Client: How does an antibody grip a mostly helical surface where hydrophobic side chains lie among charged and polar ones? My target is a DUF413 domain-containing protein from Hahella.

Target sequence: MNQKDFASSKVFYDNKNFPRGFARSGIFARKEAELIERNGFAYQELTNGNREPSTDAETRFVKVMNGEEPIQTEHEKVWLKYLKHIGTRRVAYTTGMAFAMSDMSDSTDLDTD

Starting antibody Fv: VH: QVQLVQSGAEVKKPGSSVKVSCKASGGTFSAINVSWVRQAPGQGLEYLGYIVGVLDLENYNEKFKGRVTITADKSTSTAYMELSSLRSEDTAVYYCARVTFHTTSFRLEIDVWGQGTMVTVSS VL: DVVMTQSPLSLPVTLGQPASISCRSSQSLLDDDGNNFLNWFQQRPGQSPRRLIYKASNRASGVPDRFSGSGSGTDFTLKISRVEAEDVGVYYCMQNLEDPTTFGQGTKLEIK

A model of the two together, with the target as the first chain:
């Protein structure tokens, strides 16, 4: 419906943190994985400041990432879920809990069906 | 623009605790994302830790582990830093500063600083 | 911890002349994406720090173009092309690649 919102010409992936993809990570529901794959490059560019927001939804998204607005949209929820996962892993690494958190992100069993 | 307003100066005795607040302008129902940095009189800047309130995620400089607690109250858009077991060496100006993300590597950039809160620890 | 070393620690400059401040890190600040996680802050007397430069060379909003940052890896430079009276203060580099974030010792810029 809002094809201009979070438009991206690239599928988003993160092989370092999600080597089996988002859907098979045990963290994202199928619908969430589809959303982040389709829009994640835009989310990243907006969050990094490499892209200026050009829609109301994008402007709001940037404000939410900066803590200026409450979380509301599915774009905001899925991206914050992603950020929390990689941030939790980083904090665990610096506090000596890296093995436990690595098991959370990398220990999706090899049960690829 | 985001502005950070901190609580007023405090005079404390050794062994006590101090809790400094940092409020984002706009007063919305959202988490606050801040780092805390201190500066002893005539000295440089020293990093204490951060909270990403939107994620309920915090981390501390190991130097202060066990003495520092950083929290956020989403309902008031206010972050707090509490330092316990105060010593004279903790006399400093304490700053909060807004952080923003750099994704995939989760690096936090500091952009806007509060006005600072002088904490004096003396007997 | 990543150690940040600034030089000089004291920098007297004639008004209108250029100034240059060096910052060296104990390890590379370059990430996998080619970004250098090195920042410069200015602290005027009696004020809070103000961001000047982020990612080594990007000028923050509202910072005059006489300020520029350069360098990569472990060696970085802040330059002021023409020092003005309002530039008096202490300048800090900061790395945000590795936790904990660490600062240089500061460089005090004075008009002589």
């Amino acid at each position: 419906m809002n094809q201009k919102d979070f438009a991206s010409s690239k599928v988003f992936y993160d092989n370092k943190n999600f080597p089996r993809g988002f859907a098979r990570s045990g963290i994202f529901a199928r619908k969430e994985a589809e959303l982040i794959e389709r829009n994640g490059f835009a989310y990243q560019e907006l969050t990094n400041g490499n892209r200026e927001p050009s829609t109301d939804a994008e402007t709001r998204f940037v404000k939410v990432m900066n803590g200026e607005e409450p979380i509301q949209t599915e774009h905001e929820k899925v991206w914050l879920k992603y950020l929390k996962h990689i941030g939790t892993r980083r904090v665990a690494y610096t506090t000596g809990m890296a093995f436990a958190m690595s098991d959370m992100s990398d220990s999706t069993d090899l049960d690829t069906d | 623009q985001v502005q950070l307003v901190q609580s007023g100066a405090e005079v404390k005795k050794p062994g006590s605790s101090v809790k400094v607040s940092c409020k984002a302008s706009g007063g919305t129902f959202s988490a606050i994302n801040v780092s805390w940095v201190r500066q002893a009189p005539g000295q440089g800047l020293e990093y204490l830790g951060y909270i990403v309130g939107v994620l309920d995620l915090e981390n501390y400089n190991e130097k202060f582990k066990g003495r520092v607690t950083i929290t956020a109250d989403k309902s008031t858009s206010t972050a707090y830093m509490e330092l316990s077991s105060l010593r004279s060496e903790d006399t400093a100006v304490y700053y909060c500063a807004r952080v923003t993300f750099h994704t995939t590597s989760f690096r936090l950039e500091i952009d806007v600083w509060g006005q600072g809160t002088m904490v004096t620890v003396s007997s | 911890d990543v150690v940040m070393t600034q030089s000089p620690l004291s920098l007297p400059v004639t008004l209108g002349q250029p100034a240059s401040i060096s910052c060296r890190s104990s390890q590379s600040l370059l990430d996998d994406d080619g970004n250098n996680f090195l920042n410069w802050f200015q602290q005027r007397p009696g004020q809070s720090p103000r961001r000047l430069i982020y990612k080594a060379s990007n000028r923050a909003s509202g910072v005059p173009d006489r300020f520029s940052g350069s360098g990569s890896g472990t060696d970085f430079t802040l330059k002021i092309s023409r020092v003005e009276a309002e530039d008096v203060g202490v300048y800090y580099c900061m790395q945000n690649l590795e936790d904990p974030t660490t600062f240089g010792q500061g460089t005090k810029l004075e008009i002589k």

Consultant: It has to cover the nonpolar parts while leaving polar groups with partners or water. The structures and binding outcomes here are computational estimates, and none has been measured. Antibody residues carry VH or VL, and all others are the target's. Numbering is sequential along each chain, without an antibody scheme. Each candidate is compared with the working design, the best so far.

Client: How does VH F106R affect recognition of the target?

Consultant: Predicted recognition suffers badly. The CDR-H3 phenylalanine rests against I86, G87 and R90, whereas the arginine candidate cannot be placed reliably. Losing the ring and bringing positive charge toward R90 may both hurt.

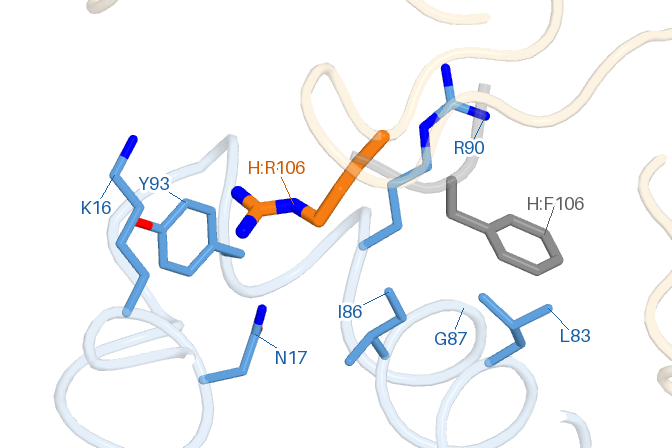
VH F106R near I86, G87 and R90, with the old side chain gray, the new one orange and target residues blue. In every panel, a dashed line is a polar contact in that particular model; only those that persist from model to model count as bonds in the text.

Client: Predict the effect of VH L55R on complex formation.

Consultant: It is predicted to be strongly disfavoured. This CDR-H2 leucine nestles against L80, L83 and K84, with a backbone hydrogen bond to K84. Arginine yields no dependable binding arrangement, probably because its charge suits neither the leucines nor the lysine.

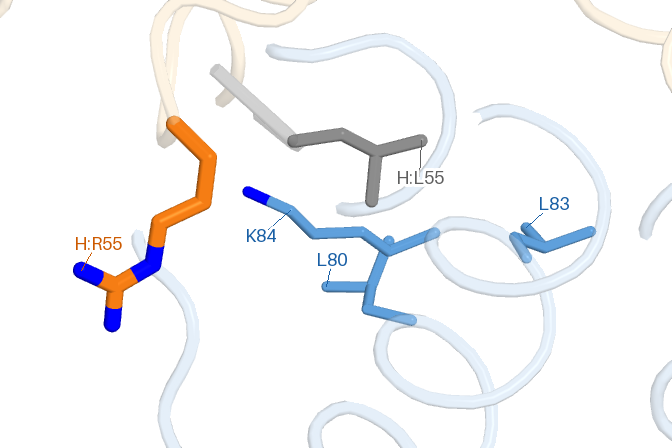
VH L55R, laid onto the earlier design's pose, beside L80, L83 and K84.

Client: Is VH T103A a gain or a loss for binding?

Consultant: A predicted gain, and it enters the working design. In CDR-H3, threonine contacts T47, W79 and L83. Alanine contacts Q44 and W79 and keeps the backbone hydrogen bond to N48, though VH R107 loses its packing against R90. A smaller side chain may seat the loop more comfortably.

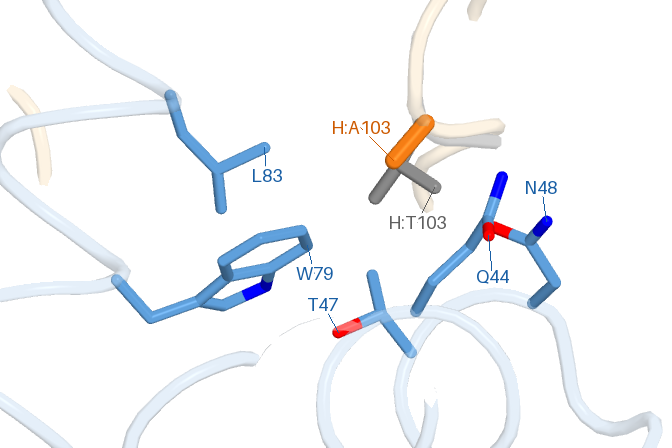
VH T103A among Q44, T47, N48, W79 and L83.

Client: How does VH A31D alter the interaction?

Consultant: The modelled interaction is greatly diminished. This CDR-H1 alanine has no consistent target contact, and the aspartate candidate has no trustworthy placement. Lost contacts cannot explain it, although repulsion from nearby E68 might.

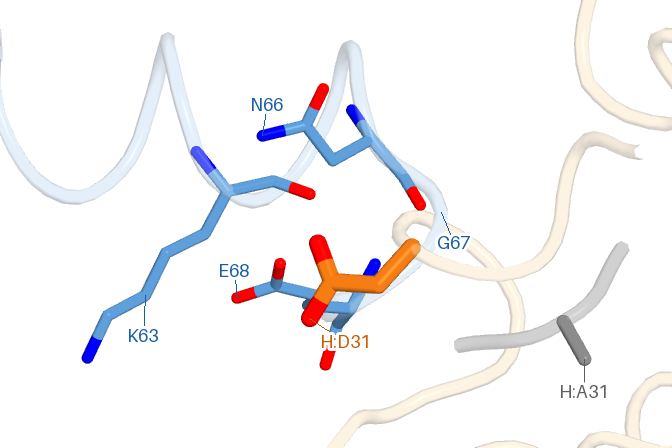
VH A31D, laid onto the earlier design's pose, near K63, N66, G67 and E68.

Client: Rate VL L97F as positive, negative or null for affinity.

Consultant: Most likely null, by prediction, so leucine stays. Either residue at this CDR-L3 position makes a backbone hydrogen bond to R90, which plausibly depends little on the side chain.

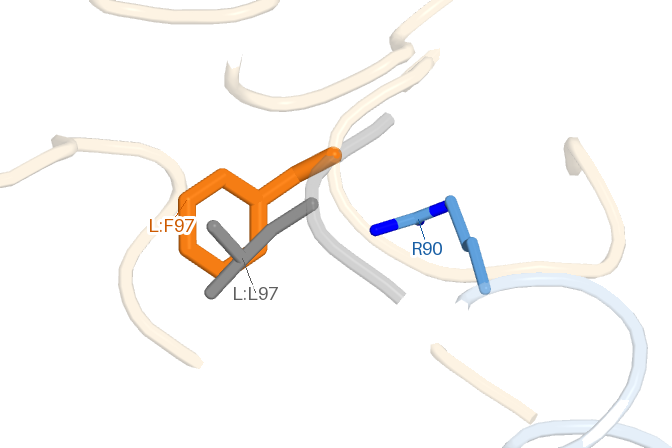
VL L97F beside R90.

Client: What does VH V54F do to recognition?

Consultant: Recognition is expected to suffer severely. The CDR-H2 valine touches L80, and phenylalanine reaches M65 as well. However, VH N33 loses its hydrogen bond to the M65 backbone, and VH D56 its backbone hydrogen bond to K84. The bulky ring may push its neighbours out of alignment.

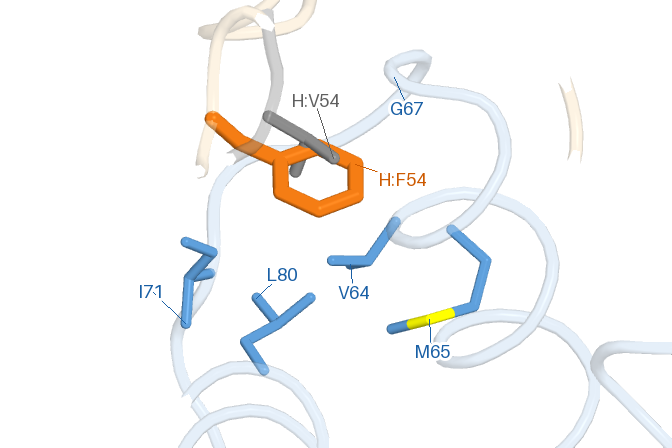
VH V54F near M65, I71 and L80.

Client: What is your forecast for complex formation with VH A103H?

Consultant: Strongly disfavoured, so alanine remains. Histidine exchanges the packing against Q44 and W79 and the backbone hydrogen bond to N48 for one to Q44. The VH N33 and VH D56 hydrogen bonds disappear here too. With alanine ahead of both threonine and histidine, space seems limited.

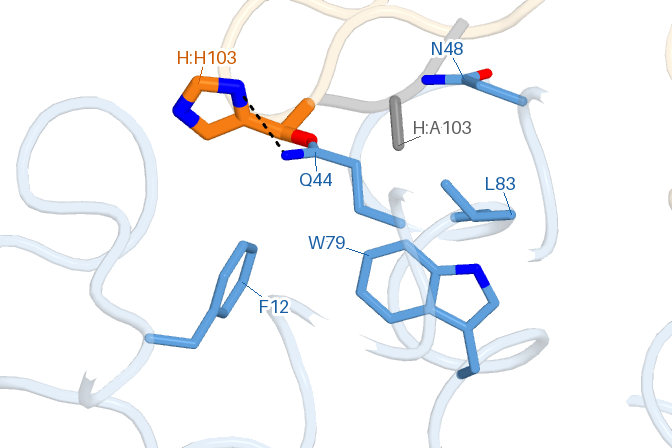
VH A103H near Q44, N48 and W79.

Client: Would you call VH H102T a gain or a loss?

Consultant: Seemingly a loss in predicted binding. This CDR-H3 histidine lies against N48, which threonine only grazes. The shorter side chain probably lacks the reach.

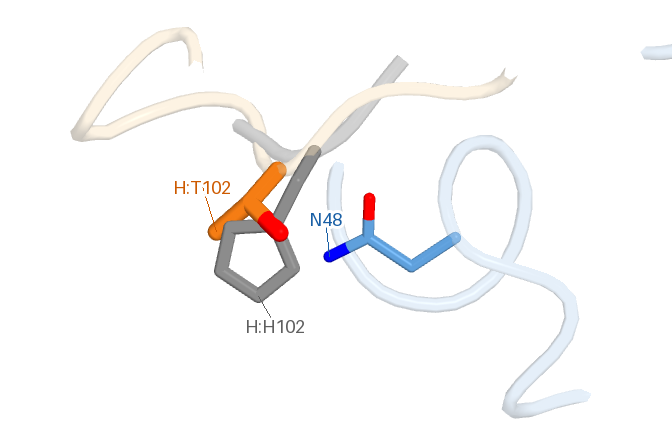
VH H102T beside N48.

Client: State how VH S105G changes the interaction.

Consultant: The computed interaction is enhanced, and the mutation is carried forward. Serine in the working design only brushes R90, while glycine makes a backbone hydrogen bond to it. Elsewhere in CDR-H3, VH F101 gains contact with M65, VH F106 with L83, and VH R107 with R90. Glycine permits backbone angles that other residues resist, which may let the whole loop settle.

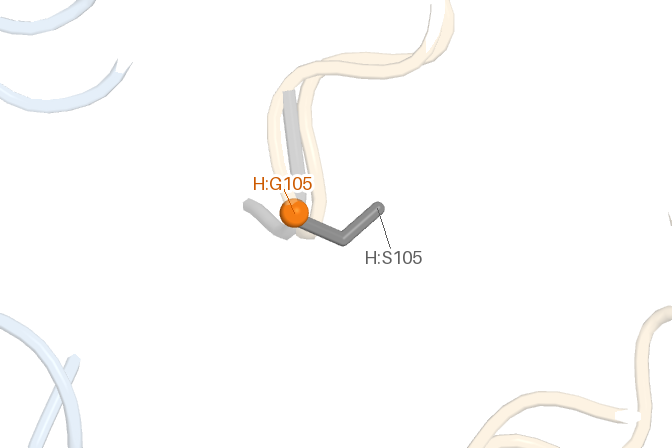
VH S105G, with no target residue close enough to be drawn.

Client: On that background, is VH A31D positive, negative or null for affinity?

Consultant: Strongly negative, the prediction says. Alanine now just skims G67, and aspartate again leaves the binding arrangement uncertain. The same result on both backgrounds suggests that a carboxylate is unwelcome near the loop carrying E68 and E69.

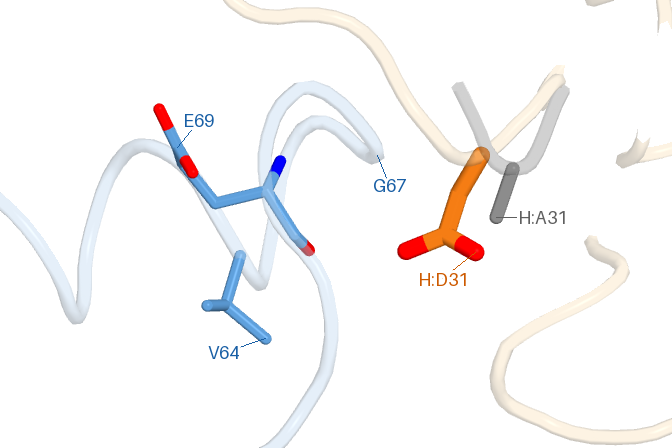
VH A31D, laid onto the earlier design's pose, near V64, G67 and E69.

Client: How does recognition respond to VH F101I?

Consultant: Predicted recognition improves, so isoleucine joins the working design. It keeps the ring's contacts with T47 and L83 but gives up M65. VH F106 also leaves L83, while VH T104 gains a hydrogen bond to N48. A compact hydrophobic residue may preserve the useful packing while letting polar partners meet.

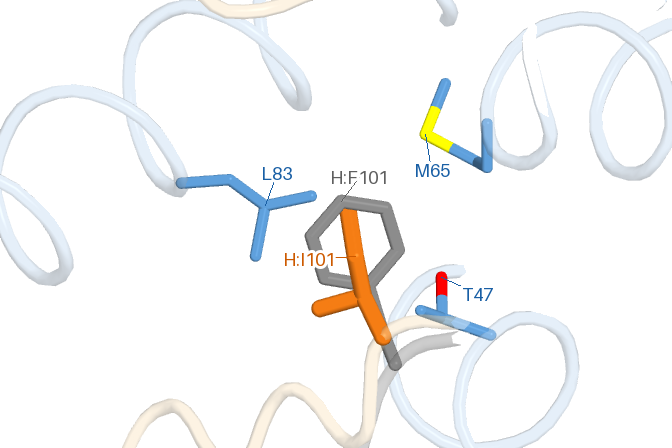
VH F101I among T47, M65 and L83.

Client: Predict how VH F29Y affects complex formation.

Consultant: It is predicted to be essentially unaffected, and phenylalanine stays. The CDR-H1 ring lies along G67 and E68, and tyrosine extends that to E69 and P70. Touching more of the target need not bring a benefit.

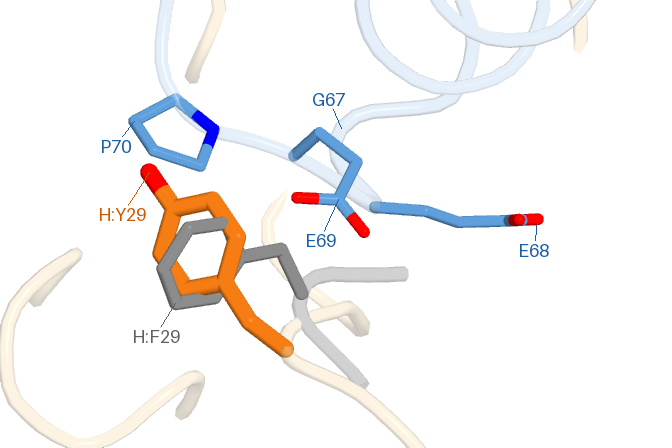
VH F29Y alongside G67, E68, E69 and P70.

Client: In your view, is VH R107D a gain or a loss?

Consultant: A large predicted loss. This CDR-H3 arginine leans against R90 despite their like charges, whereas aspartate scarcely reaches it. I infer that the long side chain's packing, or its influence on loop shape, outweighs simple charge matching.

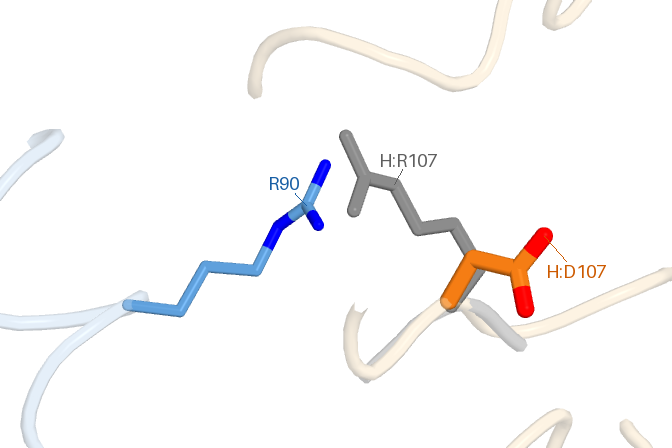
VH R107D beside R90.

Client: What happens to the interaction with VH I101S?

Consultant: The modelled interaction is diminished. Isoleucine contacts T47 and L83, but serine retains only a glancing touch on T47. VH A103 gains contact with Q44, while VH R107 stops packing against R90. Since isoleucine also beats phenylalanine, the position seems to prefer moderate hydrophobic bulk.

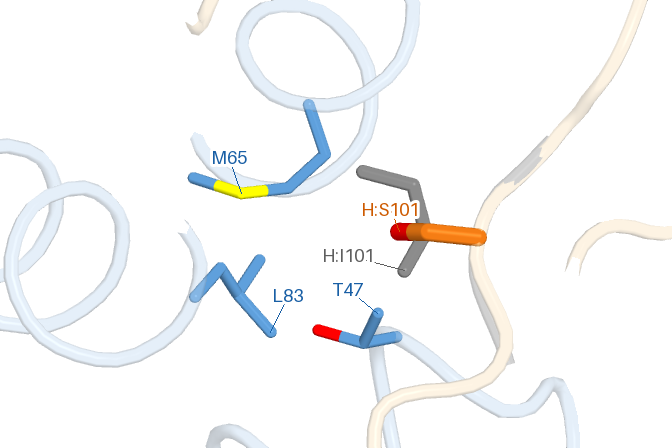
VH I101S near T47, M65 and L83.

Client: How would you rate VH T104L for affinity?

Consultant: Negative, most likely, according to the prediction. This CDR-H3 threonine hydrogen-bonds to Q44 and N48. Leucine instead presses against F12, D14 and Q44, while the salt bridge from VH R98 to E68 disappears and VH I101 and VH A103 lose T47. The new packing apparently fails to repay those losses.

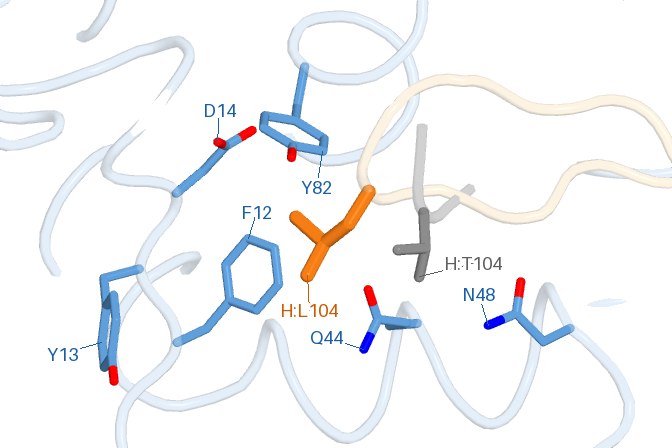
VH T104L near F12, D14, Q44 and N48.

Client: Which design comes out best overall?

Consultant: The one carrying VH F101I/T103A/S105G, all in CDR-H3. Its predicted binding is far better than the starting design's, and its interface is modelled with confidence.

Final sequence: VH: QVQLVQSGAEVKKPGSSVKVSCKASGGTFSAINVSWVRQAPGQGLEYLGYIVGVLDLENYNEKFKGRVTITADKSTSTAYMELSSLRSEDTAVYYCARVTIHATGFRLEIDVWGQGTMVTVSS VL: DVVMTQSPLSLPVTLGQPASISCRSSQSLLDDDGNNFLNWFQQRPGQSPRRLIYKASNRASGVPDRFSGSGSGTDFTLKISRVEAEDVGVYYCMQNLEDPTTFGQGTKLEIK

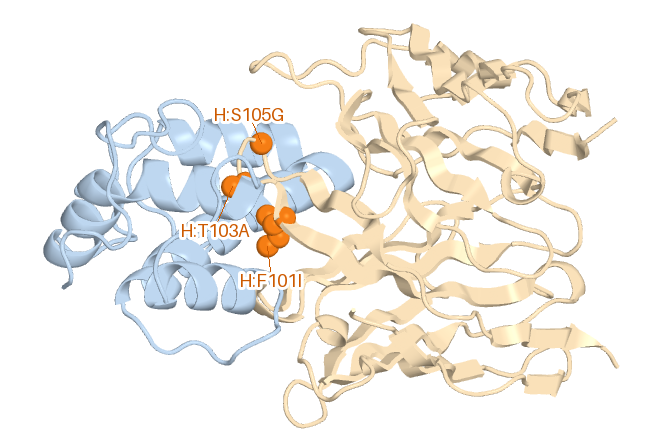
The whole final complex, with the target pale blue, the binder pale orange and side chains that differ from the start as orange spheres.

Client: What does this target want from a binder?

Consultant: The predictions favour hydrophobic side chains along the helix from L80 to R90: leucine at VH 55, phenylalanine at VH 106, and the more compact valine and isoleucine at VH 54 and VH 101. In CDR-H3, they favour small residues at VH 103 and VH 105, with histidine at VH 102 reaching N48 and threonine at VH 104 hydrogen-bonding to Q44 and N48. Arginine is preferred to aspartate at VH 107, even beside R90. Salt bridges from VH R98 to E68 and VL D99 to R90 also feature in the model, though no candidate mutates those residues.

The things to avoid, by these predictions, are arginine at VH 55 or VH 106, aspartate at VH 31, and added bulk that gains contact at the expense of existing hydrogen bonds.